A methionine sits among prolines near the start of a helix in the DUF2249 domain-containing protein from Betaproteobacteria. It belongs to a surface that takes in helices, loops and a little β-strand, and that surface is the target for this series of nanobody variants. Every structure here is a model, and every verdict on whether a mutation strengthens binding, weakens it or leaves it alone comes from computation rather than experiment.

The target sequence: MADTPVPRIIDARELAPPEPMELTLEALDTLPRGEELQLWLLREPFPLYNILKNNGFAHRVEYCDDGRFIVHIRHAGA

The starting nanobody: ELQLVESGGGLVQAGGSLTVSCAASGRTLSTYGSAWSRQAPGKERELVAGILRSGRTYYADTVKGRFTISRDNAKNTLYLQMNSLKPEDTAMYYCAALKDEFYGEGEEDAYWGQGTQVTVSG

Backbone model:
Amino acid sequence: MADTPVPRIIDARELAPPEPMELTLEALDTLPRGEELQLWLLREPFPLYNILKNNGFAHRVEYCDDGRFIVHIRHAGA
Amino acid sequence: ELQLVESGGGLVQAGGSLTVSCAASGRTLSTYGSAWSRQAPGKERELVAGILRSGRTYYADTVKGRFTISRDNAKNTLYLQMNSLKPEDTAMYYCAALKDEFYGEGEEDAYWGQGTQVTVSG
Repeated sequence: MADTPVPRIIDARELAPPEPMELTLEALDTLPRGEELQLWLLREPFPLYNILKNNGFAHRVEYCDDGRFIVHIRHAGA
Repeated sequence: ELQLVESGGGLVQAGGSLTVSCAASGRTLSTYGSAWSRQAPGKERELVAGILRSGRTYYADTVKGRFTISRDNAKNTLYLQMNSLKPEDTAMYYCAALKDEFYGEGEEDAYWGQGTQVTVSG
């Protein structure tokens, strides 16, 4: 199997405002380049995507069969 | 219920400045994440700027450095200061109070105002 870093995970499926956004932004402040943050969610956090772009992060969304939306976040570019 | 009324739109020359306001009534605006969105004719509505209930702000790339969102909790009012305006900023500007600042995007996920028109002539 490919050797990959263990991603940082925030399971926000049962968190209430303001925790999902605050925890995500806090984690992004400390995310090293080349590492990945995963958000485990029940639906897509569309407002977050503009924040990511404006702060130099790239993302992709994984739609899981178990109902999770996993947003994979990393520093954009090099 | 929460009601949002935008004002301050108008006609302005390119390079100019304009402030739009969103007065909230019925509920306290600071208990919501708040945002400005805009829609130009024939285009989809797009996020312009937002402010979390914590006070942290965020901006679309196209306005970063030119626009400033702020909230005056004592006046229950959201503001958008727009500087260095360009013709492409021409749009109807909508205020939104997000029921969930992390997930909110649809009409059922936010309270919306009726909009205020900003027209930038070149």

Residues are numbered sequentially along each chain, without an antibody numbering scheme. In the starting model, the nanobody's CDR2 loop lies against that methionine, M21, and against the target's P18, L25, I51 and N54. Its CDR3 loop also reaches M21, along with a stretch of the target from L39 to L48. Each variant is built on the current lead and compared with it.

R56I, in CDR2, is expected to help a great deal. The original arginine rests against the target's L25 and forms a salt bridge with its D29, whereas isoleucine only grazes L25. Elsewhere, the binder's K64 comes into contact with the target's N54. These contacts do not readily explain so large a gain, though an exposed salt bridge is often worth little, and a compact side chain may sit more easily beside this helix. The variant becomes the current lead.

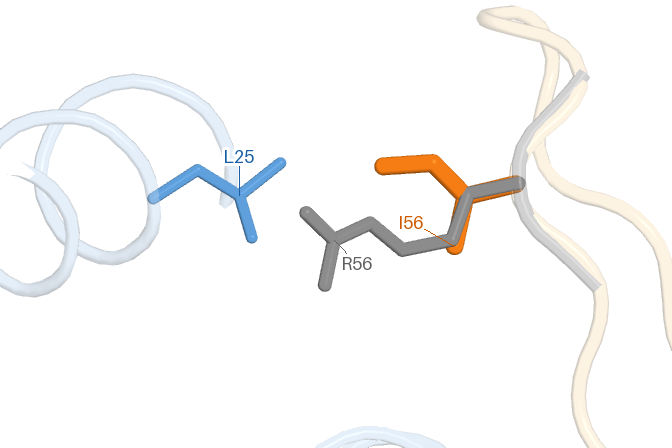
R56I beside the target's L25, with the old binder laid onto the new pose, the old side chain in gray, the new one in orange and the target in blue. These views use one predicted model apiece and draw its polar contacts as dashes; a bond that most other predictions lack is treated as absent in the text.

In CDR3, Y103R is expected to hurt. The tyrosine lies across the target's L41, R43 and P45. Arginine keeps only the contact with R43, putting one positive charge next to another, and the salt bridge from the binder's D109 to R43 disappears. Repulsion and the loss of the ring probably both contribute, and a few new contacts elsewhere do not make up for them.

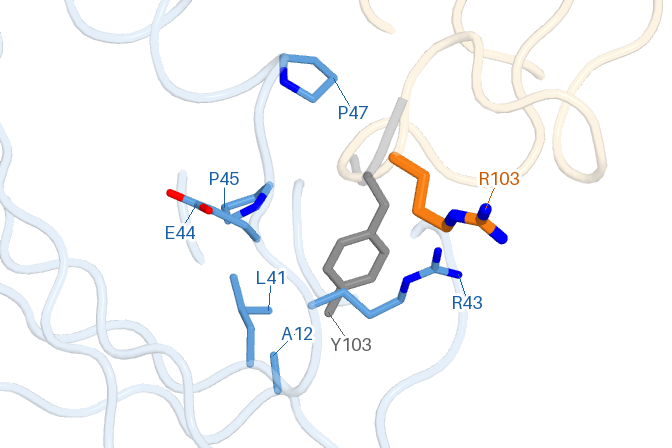
Y103R with the target's L41, R43 and P45.

F102W is expected to hurt badly. The binder's phenylalanine nestles among the target's P20, M21, L41, P45 and L48, a thoroughly nonpolar pocket. With tryptophan there, the nanobody can no longer be placed reliably on the target. The likely reason is that the larger double ring does not fit.

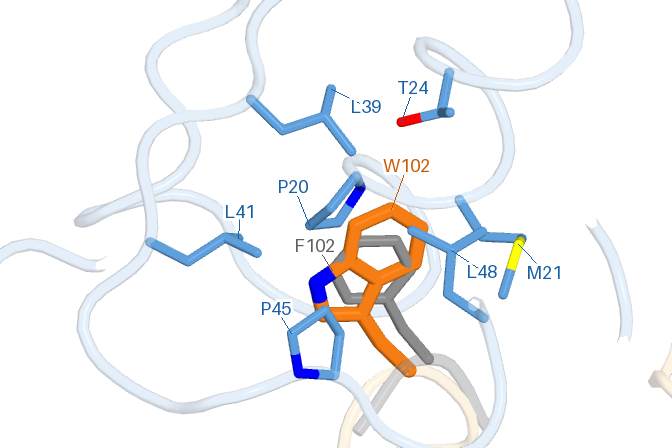
F102W among the target's P20, M21, L41, P45 and L48.

Shortening the neighboring side chain with E101D is also expected to hurt a lot. The glutamate only brushes the target's M21 and P47, yet the aspartate variant has no dependable bound model. Such light contacts do not account for the result. Since the charge is unchanged, the side chain's reach or its influence on the shape of CDR3 may be what matters.

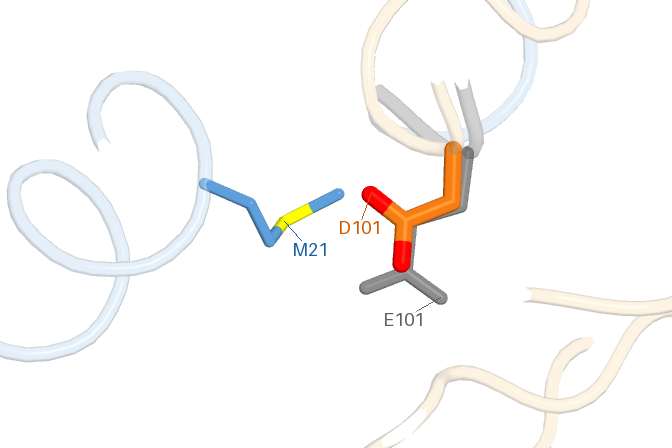
E101D near the target's M21.

Y103I is expected to hurt binding. Isoleucine still meets the target's R43, but it gives up the tyrosine's contacts with L41 and P45. No charge is introduced this time, which suggests that the broad, flat ring has value of its own. Aromatic faces often stack well on prolines and arginines, and a short branched chain covers less of them.

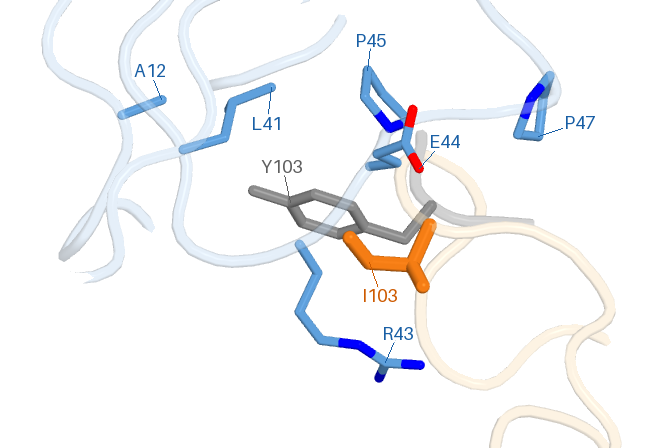
Y103I beside the target's L41, R43 and P45.

With E101M, the change is expected to hurt severely. Methionine might seem a natural partner for the target's nonpolar M21 and P47, which the glutamate skims, but no convincing complex emerges. Methionine roughly preserves the length and aspartate preserves the charge, so the position may need both at once.

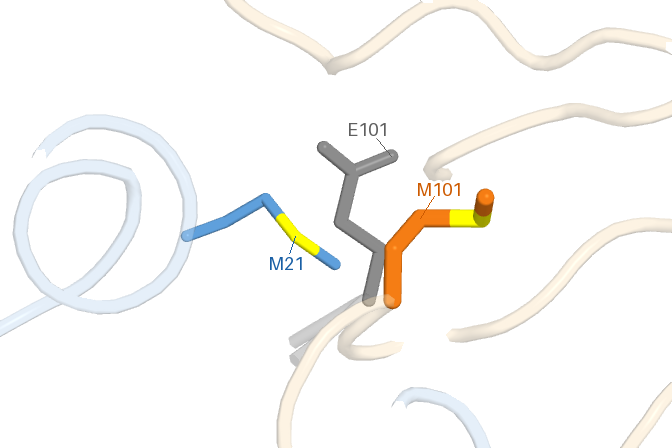
E101M and the target's M21.

E105L is expected to make little difference. In the current lead, this CDR3 glutamate has no lasting contact with the target, and leucine finds none either. A hydrophobic side chain presumably gains little unless it has a surface to bury itself against. The lead keeps E105.

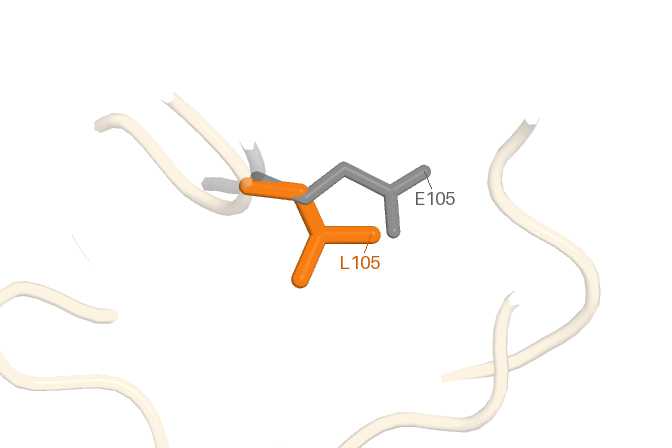
E105L, with no target residue close enough to be drawn.

Together, Y103L and G104N are expected to hurt greatly. The pair removes the ring that covers the target's L41, R43 and P45, and adds a polar side chain where glycine just reaches its P47. The nanobody's position on the target becomes uncertain. Either mutation could be responsible, and this variant cannot separate them.

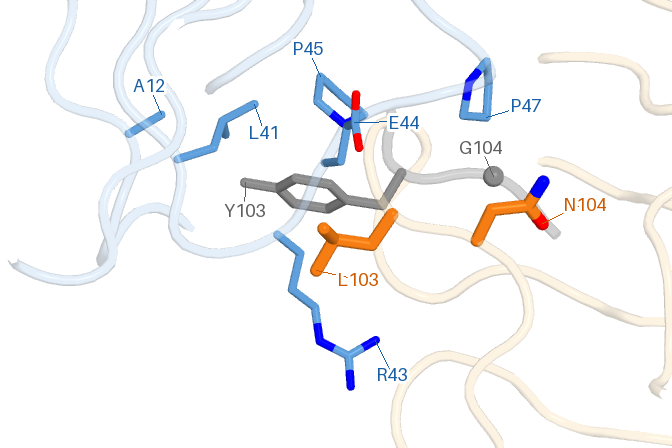
Y103L and G104N with the target's L41, R43, P45 and P47.

Back in CDR2, I56V is expected to leave binding about where it is. Isoleucine makes only glancing contact with the target's L25, and the smaller valine has no consistent partner. That suggests the earlier gain at this position owes more to removing arginine, or to having a small branched residue, than to any particular contact. I56 stays.

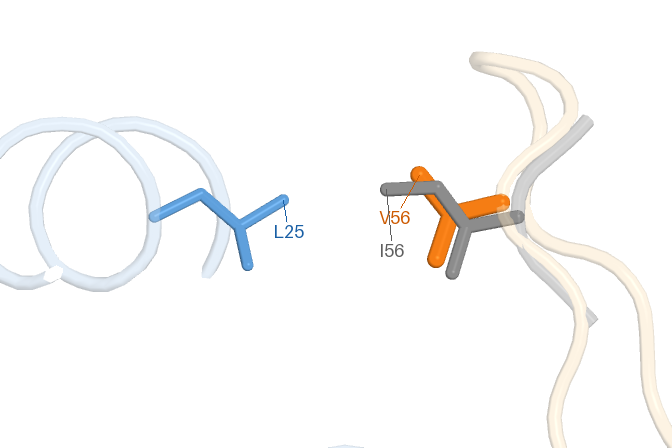
I56V next to the target's L25.

Cutting away a ring with F102A is expected to hurt. Where phenylalanine fills the space between the target's P20, M21, L41, P45 and L48, alanine only skims P20, M21, P45, F46 and P47. It no longer reaches either leucine and probably leaves the pocket underfilled. Even so, too small a residue is penalized less here than the bulky tryptophan.

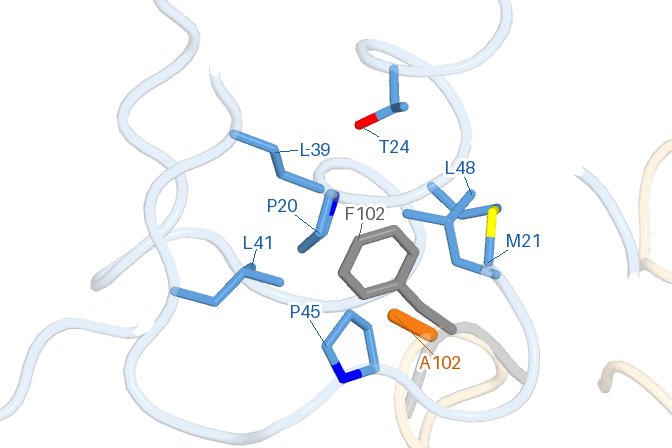
F102A among the target's P20, M21, L41, P45 and L48.

On its own, Y103L is expected to hurt a great deal. Once leucine replaces the ring lying on the target's L41, R43 and P45, there is no trustworthy bound arrangement. This mutation is therefore enough to explain the poor showing of the double mutant, and the effect of G104N remains unknown. The contacts do not reveal why leucine fares worse than isoleucine.

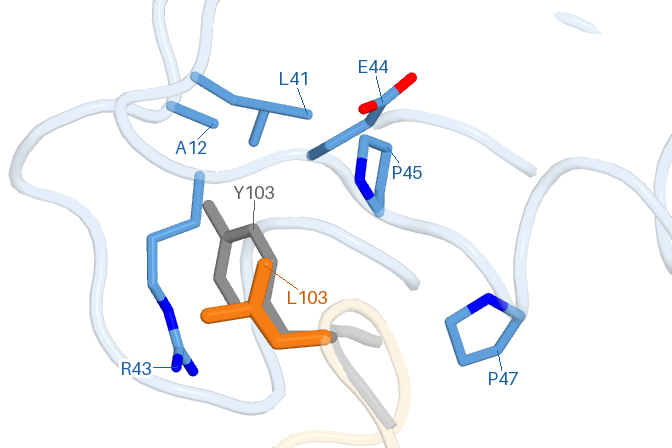
Y103L beside the target's L41, R43 and P45.

The CDR2 pair R53L and Y59T is expected to help. Arginine 53 lightly touches the target's P18, while the leucine has no regular contact. At binder position 59, tyrosine and threonine both make a backbone hydrogen bond to the target's N54, a kind of interaction that can survive a change of side chain.

Elsewhere, the binder's D100 settles against the target's P17, while its K64 and Y103 lose contact with N54 and L41, respectively. These shifts offer no clear explanation, and neither mutation can take the credit alone. Both join R56I in the current lead.

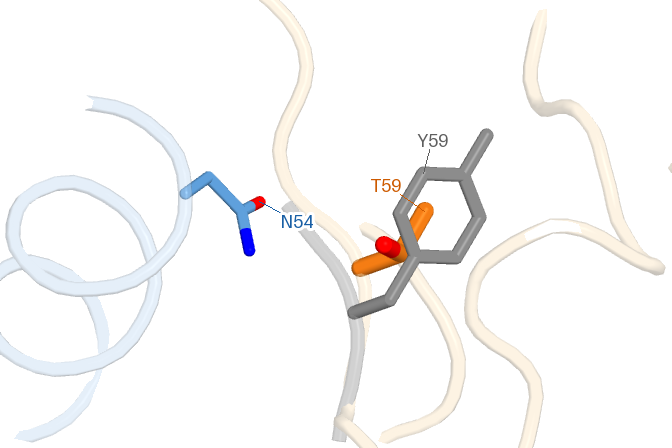
Y59T with the target's N54.

F102L is expected to be roughly neutral. Leucine reaches the same target residues as phenylalanine: P20, M21, L41, P45 and L48. Taken with the alanine and tryptophan variants, this suggests that the pocket selects for nonpolar bulk of a suitable size and does not require an aromatic ring. The lead retains F102.

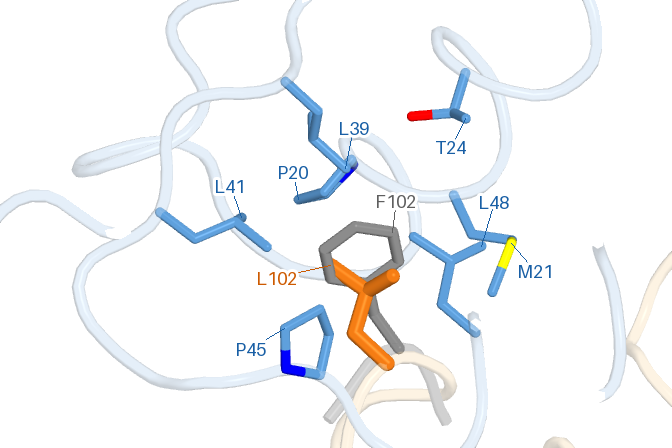
F102L surrounded by the target's P20, M21, L41, P45 and L48.

Y103P is expected to hurt heavily. In the current lead, the tyrosine rests on the target's R43, E44 and P45, but the proline variant finds no well-defined way to sit on the target. Proline removes the aromatic surface and also restricts the backbone, so it may disturb the neighboring F102 as well.

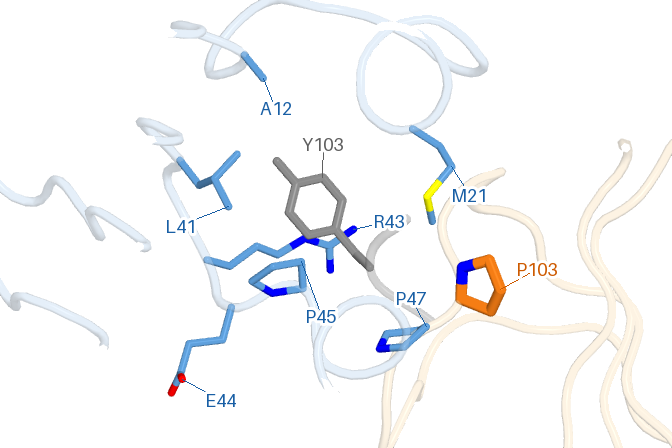
Y103P laid onto the earlier design's pose, near the target's R43, E44 and P45.

Tried again on the updated lead, E101M is still expected to hurt badly. The glutamate has the same faint contacts with the target's M21 and P47, and methionine again leaves the complex unresolved. Whatever E101 supplies, perhaps support for the loop's conformation, the latest CDR2 mutations do not replace it.

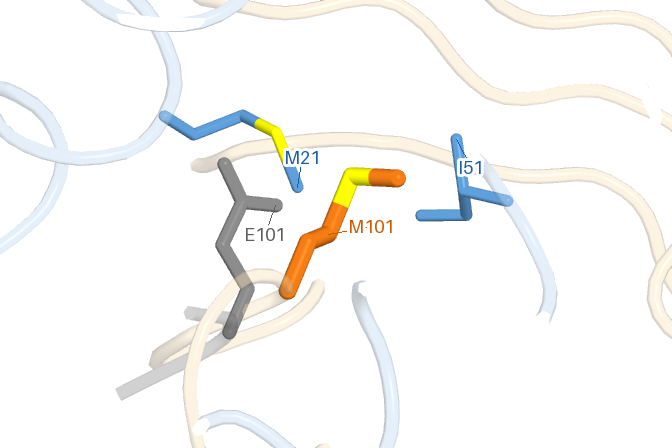
E101M near the target's M21 and I51.

Y58F removes just a hydroxyl group from CDR2, and it is expected to hurt a lot. The tyrosine lies along a target helix, against P47, N50 and I51. Phenylalanine keeps I51 but trades the other contacts for the target's L25. The hydroxyl may suit the partly polar surroundings near N50, although no specific hydrogen bond is evident to support that idea.

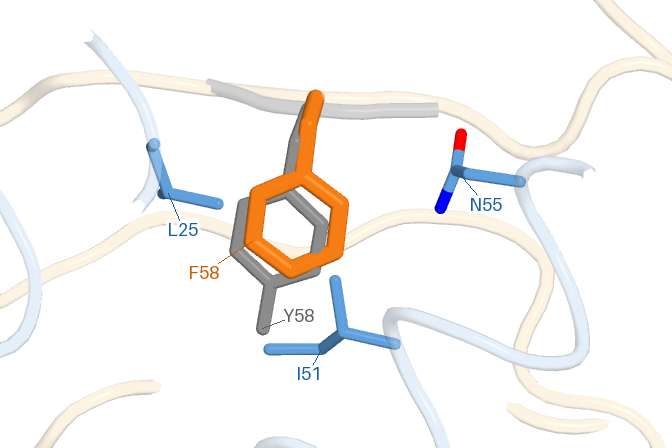
Y58F with the target's L25, I51 and N55, the old binder laid onto the new pose.

G104I adds a side chain to CDR3, and it is expected to help greatly. Glycine hardly reaches the target's P47, whereas isoleucine presses against its ring. Other nonpolar contacts appear too: the binder's framework residue L47 meets P47, its L53 meets P18, and its I56 meets L25. The isoleucine plausibly fills a gap over the proline and lets the whole nanobody sit more snugly. This variant becomes the current lead.

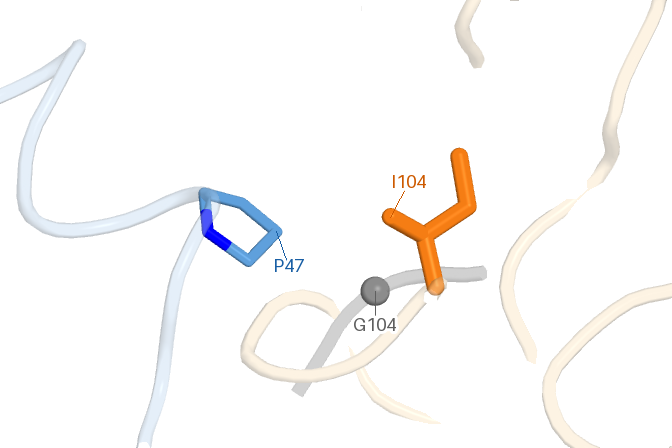
G104I beside the target's P47.

Combining T57D with Y58F is expected to hurt severely. Threonine and aspartate both just brush the target's N54, and this time phenylalanine keeps the tyrosine's contacts with the target's P47, N50 and I51. The contacts therefore leave the loss unexplained. The earlier Y58F result makes the missing hydroxyl a suspect even when the ring keeps its partners, but the new negative charge could also contribute.

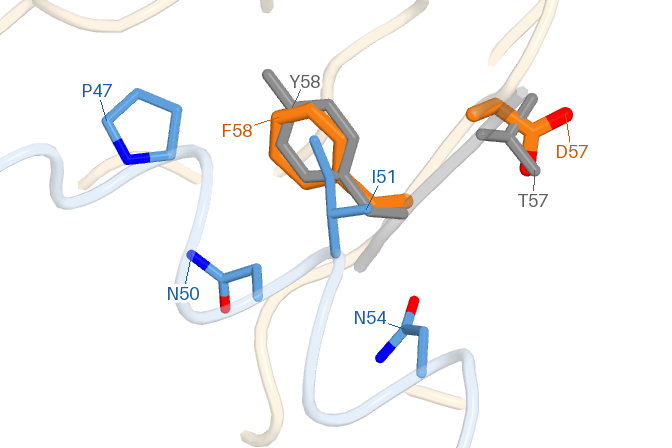
T57D and Y58F with the target's P47, N50, I51 and N54.

The best design of the series carries R53L, R56I, Y59T and G104I. It is predicted to bind far better than the starting nanobody, and its interface is modelled with confidence.

Its sequence: ELQLVESGGGLVQAGGSLTVSCAASGRTLSTYGSAWSRQAPGKERELVAGILLSGITYTADTVKGRFTISRDNAKNTLYLQMNSLKPEDTAMYYCAALKDEFYIEGEEDAYWGQGTQVTVSG

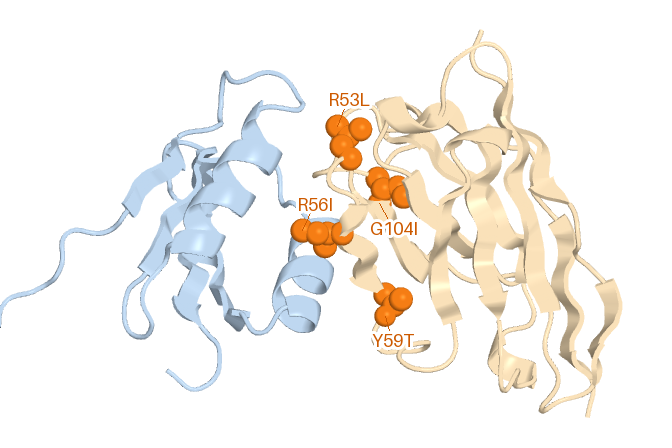
The whole final complex, with the target in pale blue, the binder in pale orange and the side chains that differ from the start as orange spheres.

Against this target, the predictions favor a binder that covers the nonpolar, proline-rich surface with closely fitted side chains. In CDR3, position 102 does best with phenylalanine or leucine in the pocket formed by the target's P20, M21, L41, P45 and L48. Position 103 prefers tyrosine over the target's R43 and P45, and position 104 benefits from isoleucine against P47. Glutamate is favored at 101, despite its modest contact with the target.

In CDR2, the models favor tyrosine at 58, hydroxyl included, along the target's P47, N50 and I51. They prefer isoleucine or valine to arginine at 56, and they favor L53 and T59 as a pair. The best model also has salt bridges from the binder's D61 and D109 to the target's K53 and R43, though no variant mutates either aspartate.

The predictions argue against overfilling or emptying the pocket at 102, replacing the ring at 103 with an aliphatic residue or a positive charge, and assuming that conservative swaps such as E101D and Y58F are harmless.